The starting design was a 66-residue minibinder whose two helices lay against a B12 binding domain protein from Oscillospiraceae.

Target sequence: MNRFNTIFQSIIDGDEEKTVAQCRELLARGCRPVDILEKGMIPAMDRLGVMLSREERFIPQILLSARAMQKAVAIIRPLLLEQADGAEHREKVVVGTVQGDIHTIGKSLVGIMLQSAGFDVTDLGSNVSAERFIAQLRADGSRIVAMSAMLTTSMASMKETVKRIRQEDFGYHVHIIVGGGPITPSFARELGVEFSGTMMDTARLATEISTERREKPRR

Starting binder: MSKELREAKEKLEILVGDLETEYVIFMKNAPKITTKWGRASIVLMMMDVFAQIDEVEEIIKREENQ

Predicted starting complex, target first:
């Protein structure tokens, strides 16, 4: 929280101008865009959710915080792809929000963090059918797919998409990582897939999967 | 008023209402939220609605400058 405390707090306070200024100052002082996101911005979103659930914040305050956050993301998004020292992986990953769900921001942040970690990311966008996931996996040979669902009603679509991918014969194992607001460890276990509890977990999990496959190939 | 402008203004009203809907859904589910992604979800969902509002407002600005 040390050097990122000010941007964390300005997001909590819903102070758009201060948030933008702090984001630019941290960048000018040499902070990595991914660190600003992971250590300042994402923790603020987690804290706001806690505060709202405890009625320590209300909807007008959260709206201001969401706008401040949106502006900060717009600044750092283009910079995350330009980190020269962080891009070591060339493995392909497919990312998308499942059919019936149009939420994109969380999935896009995951995609950016995967790209910063060195993955070659194909982002299918939102409202992605099982057929589109499968077609992309076949077309590029990707062995990792990350799916997002932000609505309880779209969890059924995620379950169906996982089922359809598992019915396909790719000739290799396709690793599935799931995340999103309503997604829990128990839901992922029910589906037999990897669980991402934070947006930051997906890049870590993908890296672990890629590394383990190369060092301890399955028979 | 053009069809495109009318549809954009109607969509804007729906999107503004969606901000309240996201709040209601989050609060209904709050006791069951046990993950950091789940706690962050309200901010993420509101950002998604704002992105759509921005797109619609750009259409309105463009059509009204016609």
């Amino acid at each position: 929280m040390n050097r990122f405390n000010t941007i964390f707090q300005s997001i909590i306070d819903g102070d758009e101008e201060k948030t933008v200024a702090q984001c630019r100052e941290l960048l000018a002082r040499g902070c990595r865009p991914v660190d600003i996101l992971e250590k300042g911005m994402i923790p603020a979103m987690d804290r706001l959710g806690v505060m709202l659930s405890r009625e320590e914040r209300f909807i007008p305050q959260i709206l201001l915080s969401a706008r401040a956050m949106q502006k900060a993301v717009a600044i750092i998004r283009p910079l995350l792809l330009e980190q020269a020292d962080g891009a070591e992986h060339r493995e392909k990953v497919v990312v998308g929000t499942v059919q019936g769900d149009i939420h994109t921001i969380g999935k896009s942040l995951v995609g950016i963090m995967l790209q910063s970690a060195g993955f070659d990311v194909t982002d299918l966008g939102s409202n992605v059918s099982a057929e589109r996931f499968i077609a992309q996996l076949r077309a590029d040979g990707s062995r990792i797919v990350a799916m997002s669902a932000m609505l309880t009603t779209s969890m059924a679509s995620m379950k169906e998409t996982v089922k359809r991918i598992r019915q396909e014969d790719f000739g290799y194992h396709v690793h599935i990582i799931v995340g999103g607001g309503p997604i829990t460890p128990s839901f992922a276990r029910e589906l037999g897939v990897e669980f991402s509890g934070t947006m930051m977990d997906t890049a870590r999990l993908a890296t672990e999967i890629s590394t383990e496959r190369r060092e301890k190939p399955r028979r | 008023m053009s069809k495109e402008l009318r549809e954009a203004k109607e969509k804007l009203e729906i999107l503004v209402g969606d901000l309240e809907t996201e709040y209601v859904i989050f609060m209904k589910n709050a006791p069951k939220i046990t993950t950091k992604w789940g706690r962050a979800s309200i901010v993420l969902m509101m950002m998604d609605v704002f992105a759509q509002i921005d797109e619609v407002e750009e259409i309105i600005k463009r059509e009204e400058n016609q």

Every structure and binding outcome described here was predicted by computation, and none was measured.

The binder's second helix made most of the interface. Its V43, L44, M46, M47 and F50 covered a largely nonpolar surface that included target M45, L63 and A66. Binder W37 lay among target loops around G180 and G197, D48 met target H103 to I105, and R39 and D54 formed salt bridges with target D46 and R67. From the first helix, binder Y23, F26 and M27 gathered around target L52. Each step made one replacement in the template, meaning the best design up to that point.

## Step 1: K9I

K9I was expected to enhance affinity greatly, and the variant became the template. Neither lysine nor isoleucine at this first-helix position kept contact with the target. Nearby, however, binder K11, I14 and L15 came to rest against target I102, while some contacts disappeared, including that of binder L19 with target L63. The benefit was therefore probably indirect, perhaps a change in how the first helix sat.

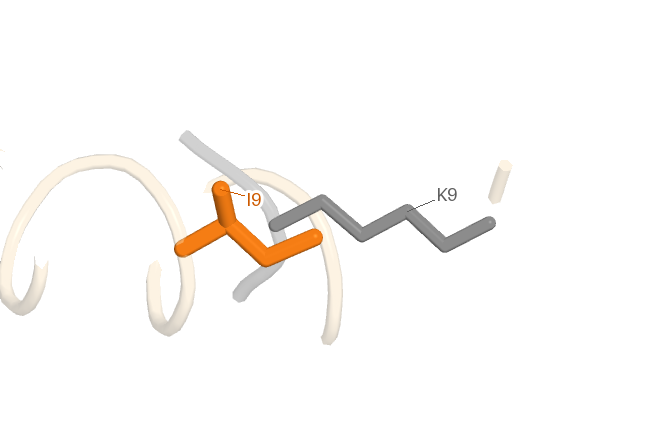
K9I with the old binder laid onto the new pose, the old side chain gray and the new one orange; target residues, blue in close-ups, were too distant to draw. Here and below, any dashes link polar atoms that lie close in one sampled model; the discussion ignores those that don't recur across predictions.

## Step 2: A30W

Replacing A30 with tryptophan left predicted affinity about the same, and the template was kept. Alanine, on the first helix, had touched target S53, and the larger ring reached target V50 as well. Binder M47 gained contact with target M45 while binder K36 lost target D46. Covering more of this helical surface brought no evident advantage.

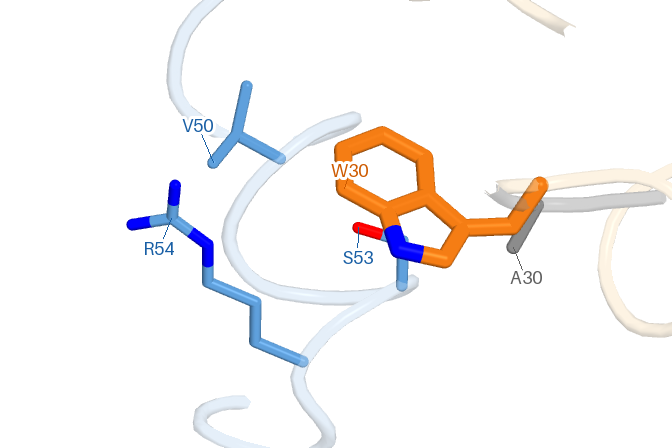
A30W beside target V50, S53 and R54.

## Step 3: D48E

D48E was expected to make little difference to affinity and was not carried forward. The aspartate had hydrogen-bonded to target H103 and T104 and to the backbone of T104 and I105. Glutamate kept all of these bonds except the one to H103, which it still touched. The site seemed able to accommodate a carboxylate on either length of side chain.

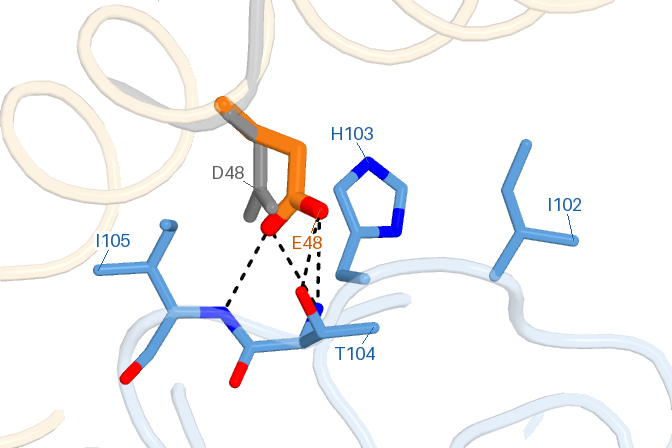
D48E with target I102, H103, T104 and I105.

## Step 4: L44F

With L44F, expected affinity held level, so leucine stayed. Both side chains reached from the second helix to target M45, G106 and M199, but phenylalanine exchanged target M150 for I105 and L109. The backbone hydrogen bond between binder K36 and target G197 was also lost. This looked like a trade between comparable hydrophobic arrangements.

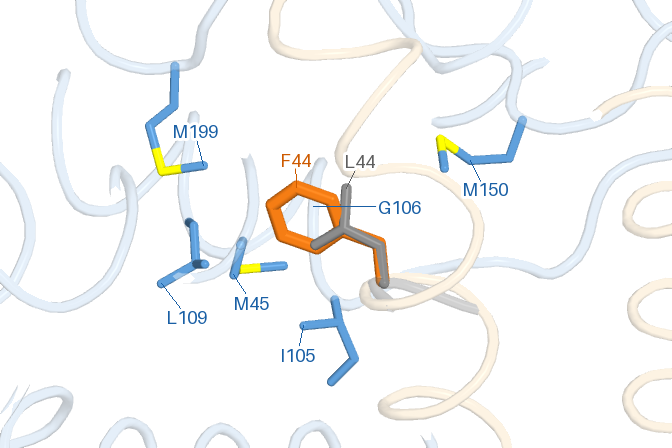
L44F among target M45, I105, G106, L109, M150 and M199.

## Step 5: W37T

W37T was expected neither to enhance nor to reduce affinity appreciably, and the template retained tryptophan. Near the start of the second helix, its ring had spanned a broad patch including target V110, M150 and M199. Threonine gave up most of that, but touched target G180, preserved the backbone-to-backbone hydrogen bond with target G197 and added another bond to that backbone. The polar bonding may have compensated, or the ring may have contributed less than its size suggested.

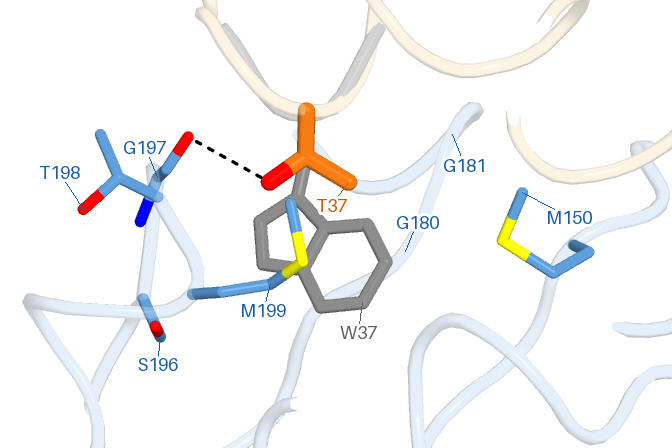
W37T with target M150, G180, G181 and S196 through M199.

## Step 6: G38A

Predicted affinity was essentially unchanged by G38A, which was set aside. Glycine and alanine alike only grazed target G181 from the second helix. Alanine generally favors a helix, but no net benefit appeared here. Binder W37 gained a hydrogen bond to target T198, while those from binder E22 to target T152 and binder K36 to target G197 dropped out.

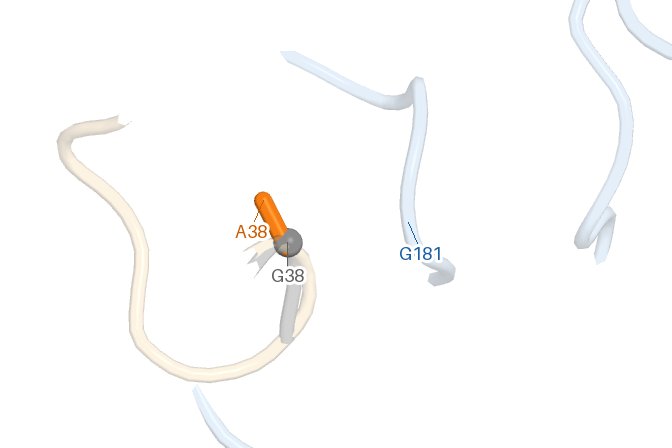
G38A next to target G181.

## Step 7: F50L

The replacement F50L was expected to enhance affinity, and it joined K9I in the template. Leucine kept this second-helix position against target L63, A66 and R67, although it no longer reached target Q70. Binder V43 gained target I62, while binder M46 lost target I59 and I62 and binder M47 lost target Q70. Since contacts were shed overall, a plausible reading was that a smaller aliphatic side chain fitted the target helix more comfortably than a rigid ring.

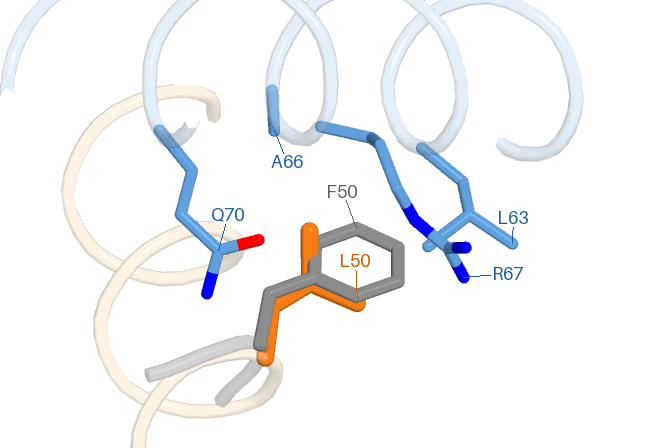
F50L against target L63, A66, R67 and Q70.

## Step 8: V43L

V43L left expected affinity where it was, and valine remained. From the second helix, both residues met target M45, L48 and A66, with leucine touching target S65 in place of I62. This hydrophobic patch apparently had room for an extra carbon without rewarding it.

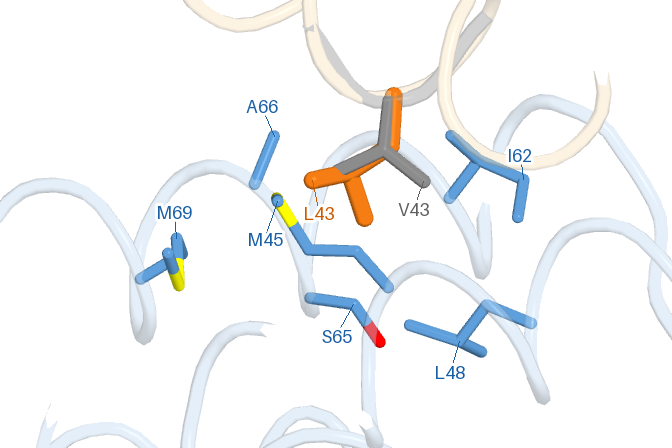
V43L among target M45, L48, I62, S65, A66 and M69.

## Step 9: E22L

E22L was expected to reduce affinity sharply and was rejected. In the template, this first-helix glutamate lay against target L151 and hydrogen-bonded to both the side chain and backbone of target T152. The leucine variant could not be placed reliably on the target, so its contacts were unknown. A leucine side chain cannot form those bonds, which suggested that a polar anchor had been lost.

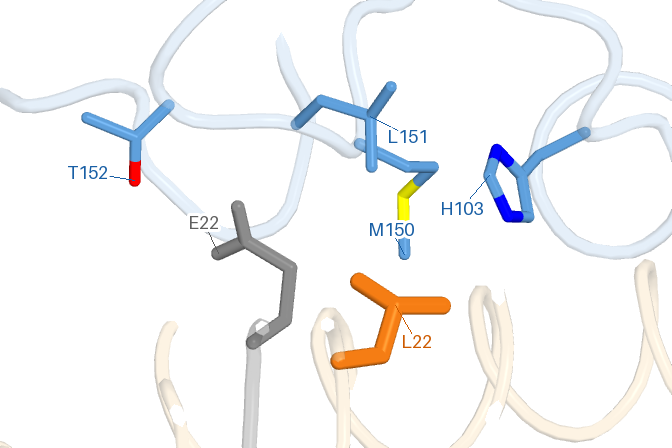
E22L, with the variant laid onto the earlier design's pose, near target H103, M150, L151 and T152.

## Step 10: D48P

Proline in place of D48 was expected to reduce affinity, so aspartate stayed. Proline touched only target I105, giving up target H103 and the hydrogen bonds to T104 and I105. Those residues sat where a target loop entered a helix, a setting in which backbone NH groups often welcome a carboxylate. Losing the group shared by aspartate and glutamate probably mattered, and proline may also have strained the binder's helix.

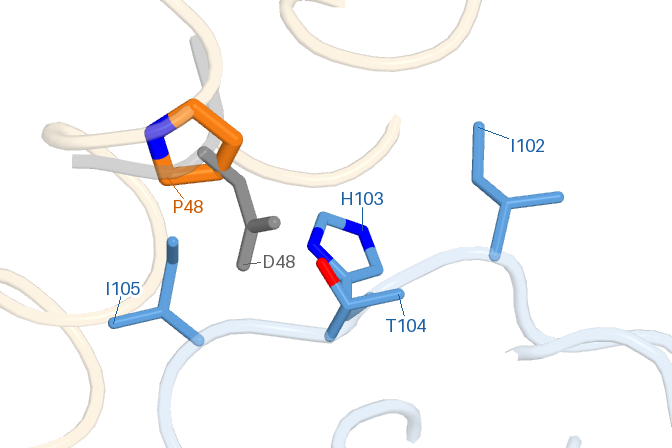
D48P facing target I102, H103, T104 and I105.

## Step 11: I25H

No appreciable change in affinity was predicted for I25H, and the template stood. Either residue only brushed target T152 from the first helix. Binder D18 gained a hydrogen bond to target H103 as binder E22 lost one to the side chain of target T152. Position 25 itself appeared peripheral.

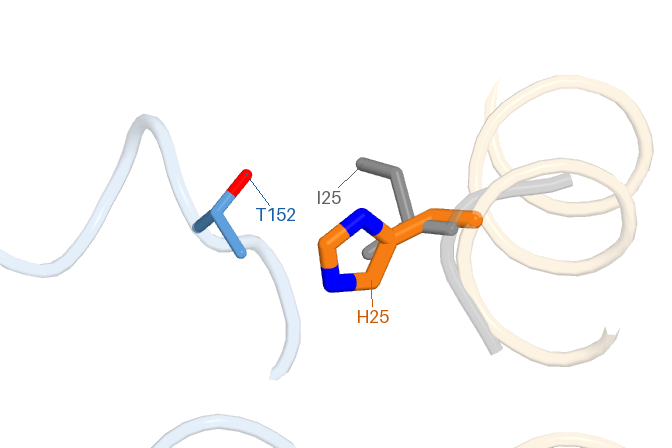
I25H near target T152.

## Step 12: M45P

M45P in the binder was expected to reduce affinity greatly and was discarded. Methionine had touched target H103, and proline kept that contact and added target M150, so the local contacts did not explain the drop. Proline lacks the backbone NH that a helix relies on, and it may have distorted the middle of the second helix. Consistent with a wider disturbance, binder K36 lost its backbone bond to target G197 and binder V43 lost target I62.

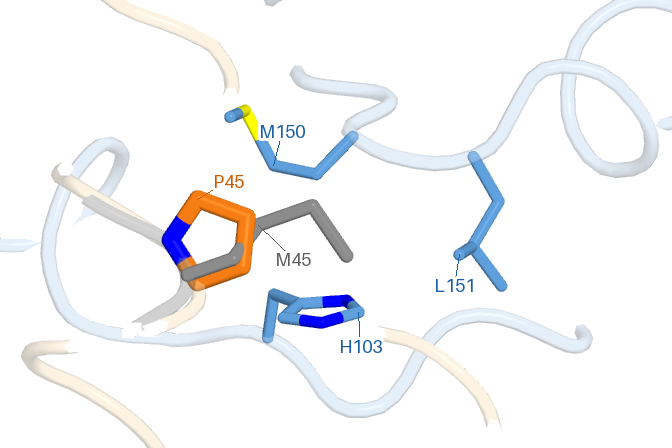
Binder M45P with target H103, M150 and L151.

## Step 13: L15V

Shortening L15 to valine had little effect on expected affinity, and leucine was retained. Both lay against target I102 and H103 from the first helix, so the smaller hydrophobic group seemed sufficient. New hydrogen bonds from binder D18 and D48 to target H103 brought no clear gain.

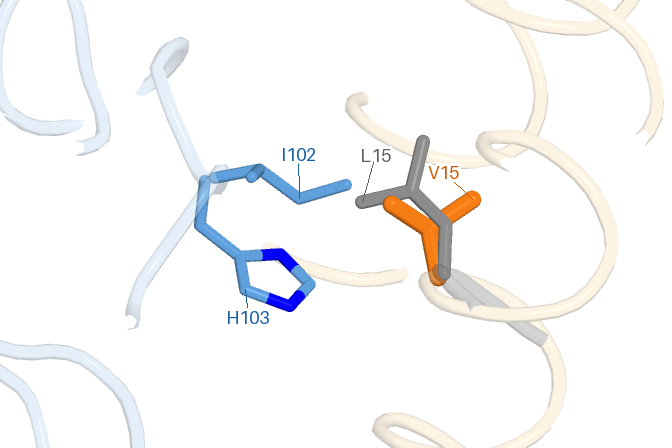
L15V beside target I102 and H103.

## Step 14: L50Y

L50Y was expected to reduce affinity, leaving leucine in the template. Tyrosine kept the contacts with target L63, A66 and R67, reached target Q70 and hydrogen-bonded to the backbone of L63. Binder M46 regained target I59 and I62 while binder V43 lost I62, much as when phenylalanine held position 50. Both aromatic residues thus ranked below leucine, suggesting that a ring imposed a less favorable fit, even with an added hydrogen bond.

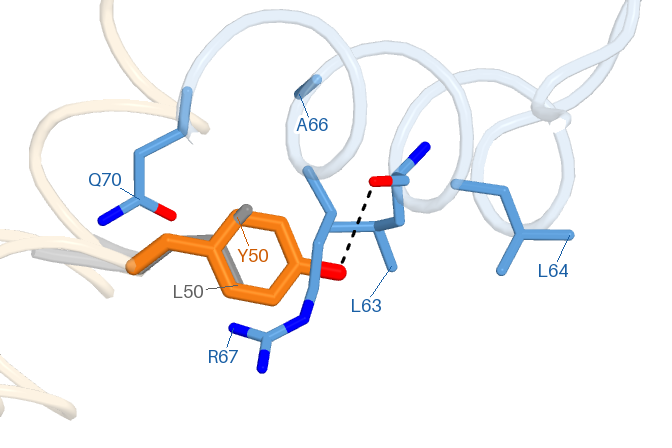
L50Y against target L63, L64, A66, R67 and Q70.

## Step 15: A51K

A51K was predicted to be about neutral for affinity and was not adopted. Alanine, on the second helix, had scarcely reached target Q70, whereas lysine extended to form a hydrogen bond with target T104. The cost of restraining a flexible, well-hydrated side chain may have offset that bond.

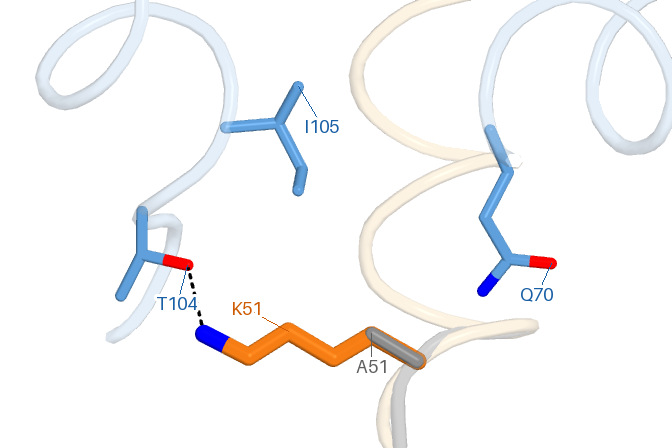
A51K with target Q70, T104 and I105.

## Step 16: F26Y

Expected affinity stayed much the same with F26Y, so phenylalanine remained. Either ring lay across target G49, L52 and S53 from the first helix, and the tyrosine hydroxyl added a hydrogen bond to the backbone of G49. That bond may simply have replaced one to water.

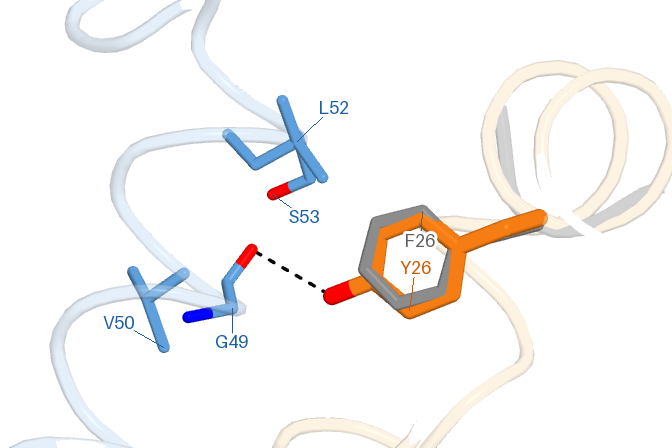
F26Y alongside target G49, V50, L52 and S53.

## Step 17: R6K

R6K made no clear difference to predicted affinity, and the template kept arginine. Neither residue, early in the first helix, had a lasting contact with the target. The result was in keeping with an exchange that preserved charge away from the interface.

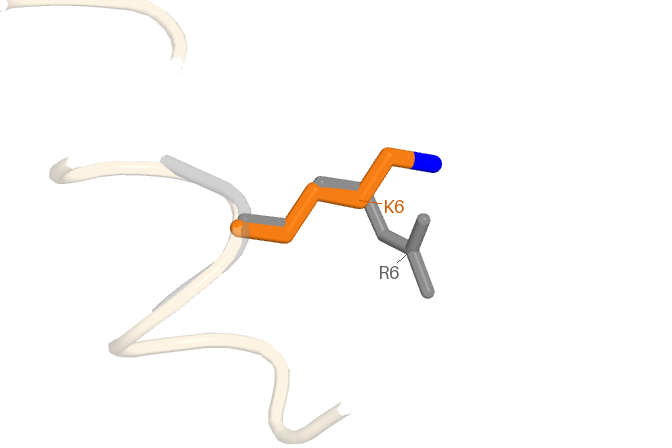
R6K, with no target residue near enough to be drawn.

## Step 18: K36L

K36L was expected to leave affinity roughly unchanged and was not taken up. At the start of the second helix, leucine preserved the contacts with target D46 and T198 and the backbone hydrogen bond with target G197. It also reached target I42, while binder T35 gained target G197 and binder L44 lost target M199. The lysine's charge appeared dispensable despite the acidic neighbor on the target.

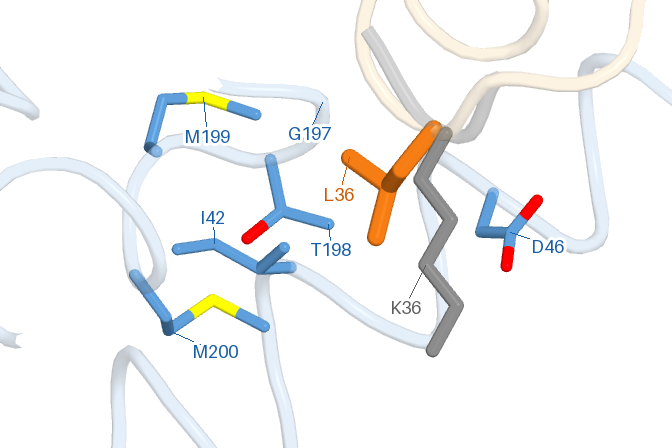
K36L with target I42, D46, G197, T198, M199 and M200.

## The best design and what the target favored

The highest-ranked design carried K9I and F50L. Together they were expected to enhance affinity greatly over the start, and the interface was predicted with confidence.

Final binder: MSKELREAIEKLEILVGDLETEYVIFMKNAPKITTKWGRASIVLMMMDVLAQIDEVEEIIKREENQ

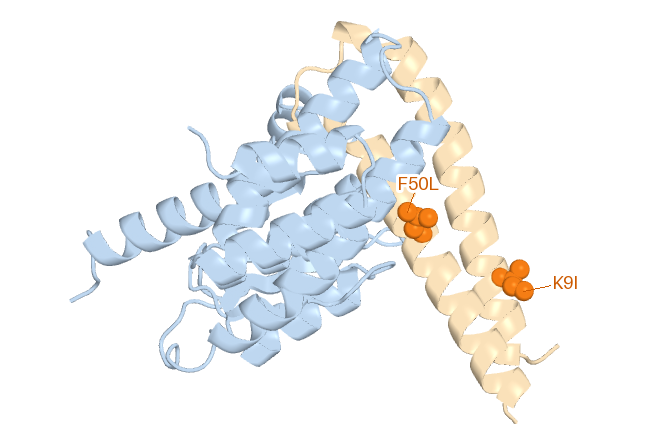
The whole final complex, with the target pale blue, the binder pale orange and the side chains from K9I and F50L as orange spheres.

The predictions favored a hydrophobic binder face supported by polar anchors. Binder V43, L44, M46, M47 and L50 covered the target helices around M45, L63 and A66, with F26 beside target L52. Positions 43 and 44 tolerated larger nonpolar residues, but position 50 preferred leucine to either aromatic residue tried. The anchors were glutamate at binder position 22, facing target T152, and aspartate or glutamate at position 48, facing the backbone of target T104 and I105. Isoleucine was favored over lysine at binder position 9, apparently by helping the first helix meet target I102.

Binder positions 36 and 37 kept their backbone bonds to target G197 with quite different side chains, and extra contacts at positions 26, 30 and 51 earned no predicted gain. What the predictions argued against was leucine in place of the binder's E22, an aromatic ring at position 50, and proline within the second helix at position 45 or 48.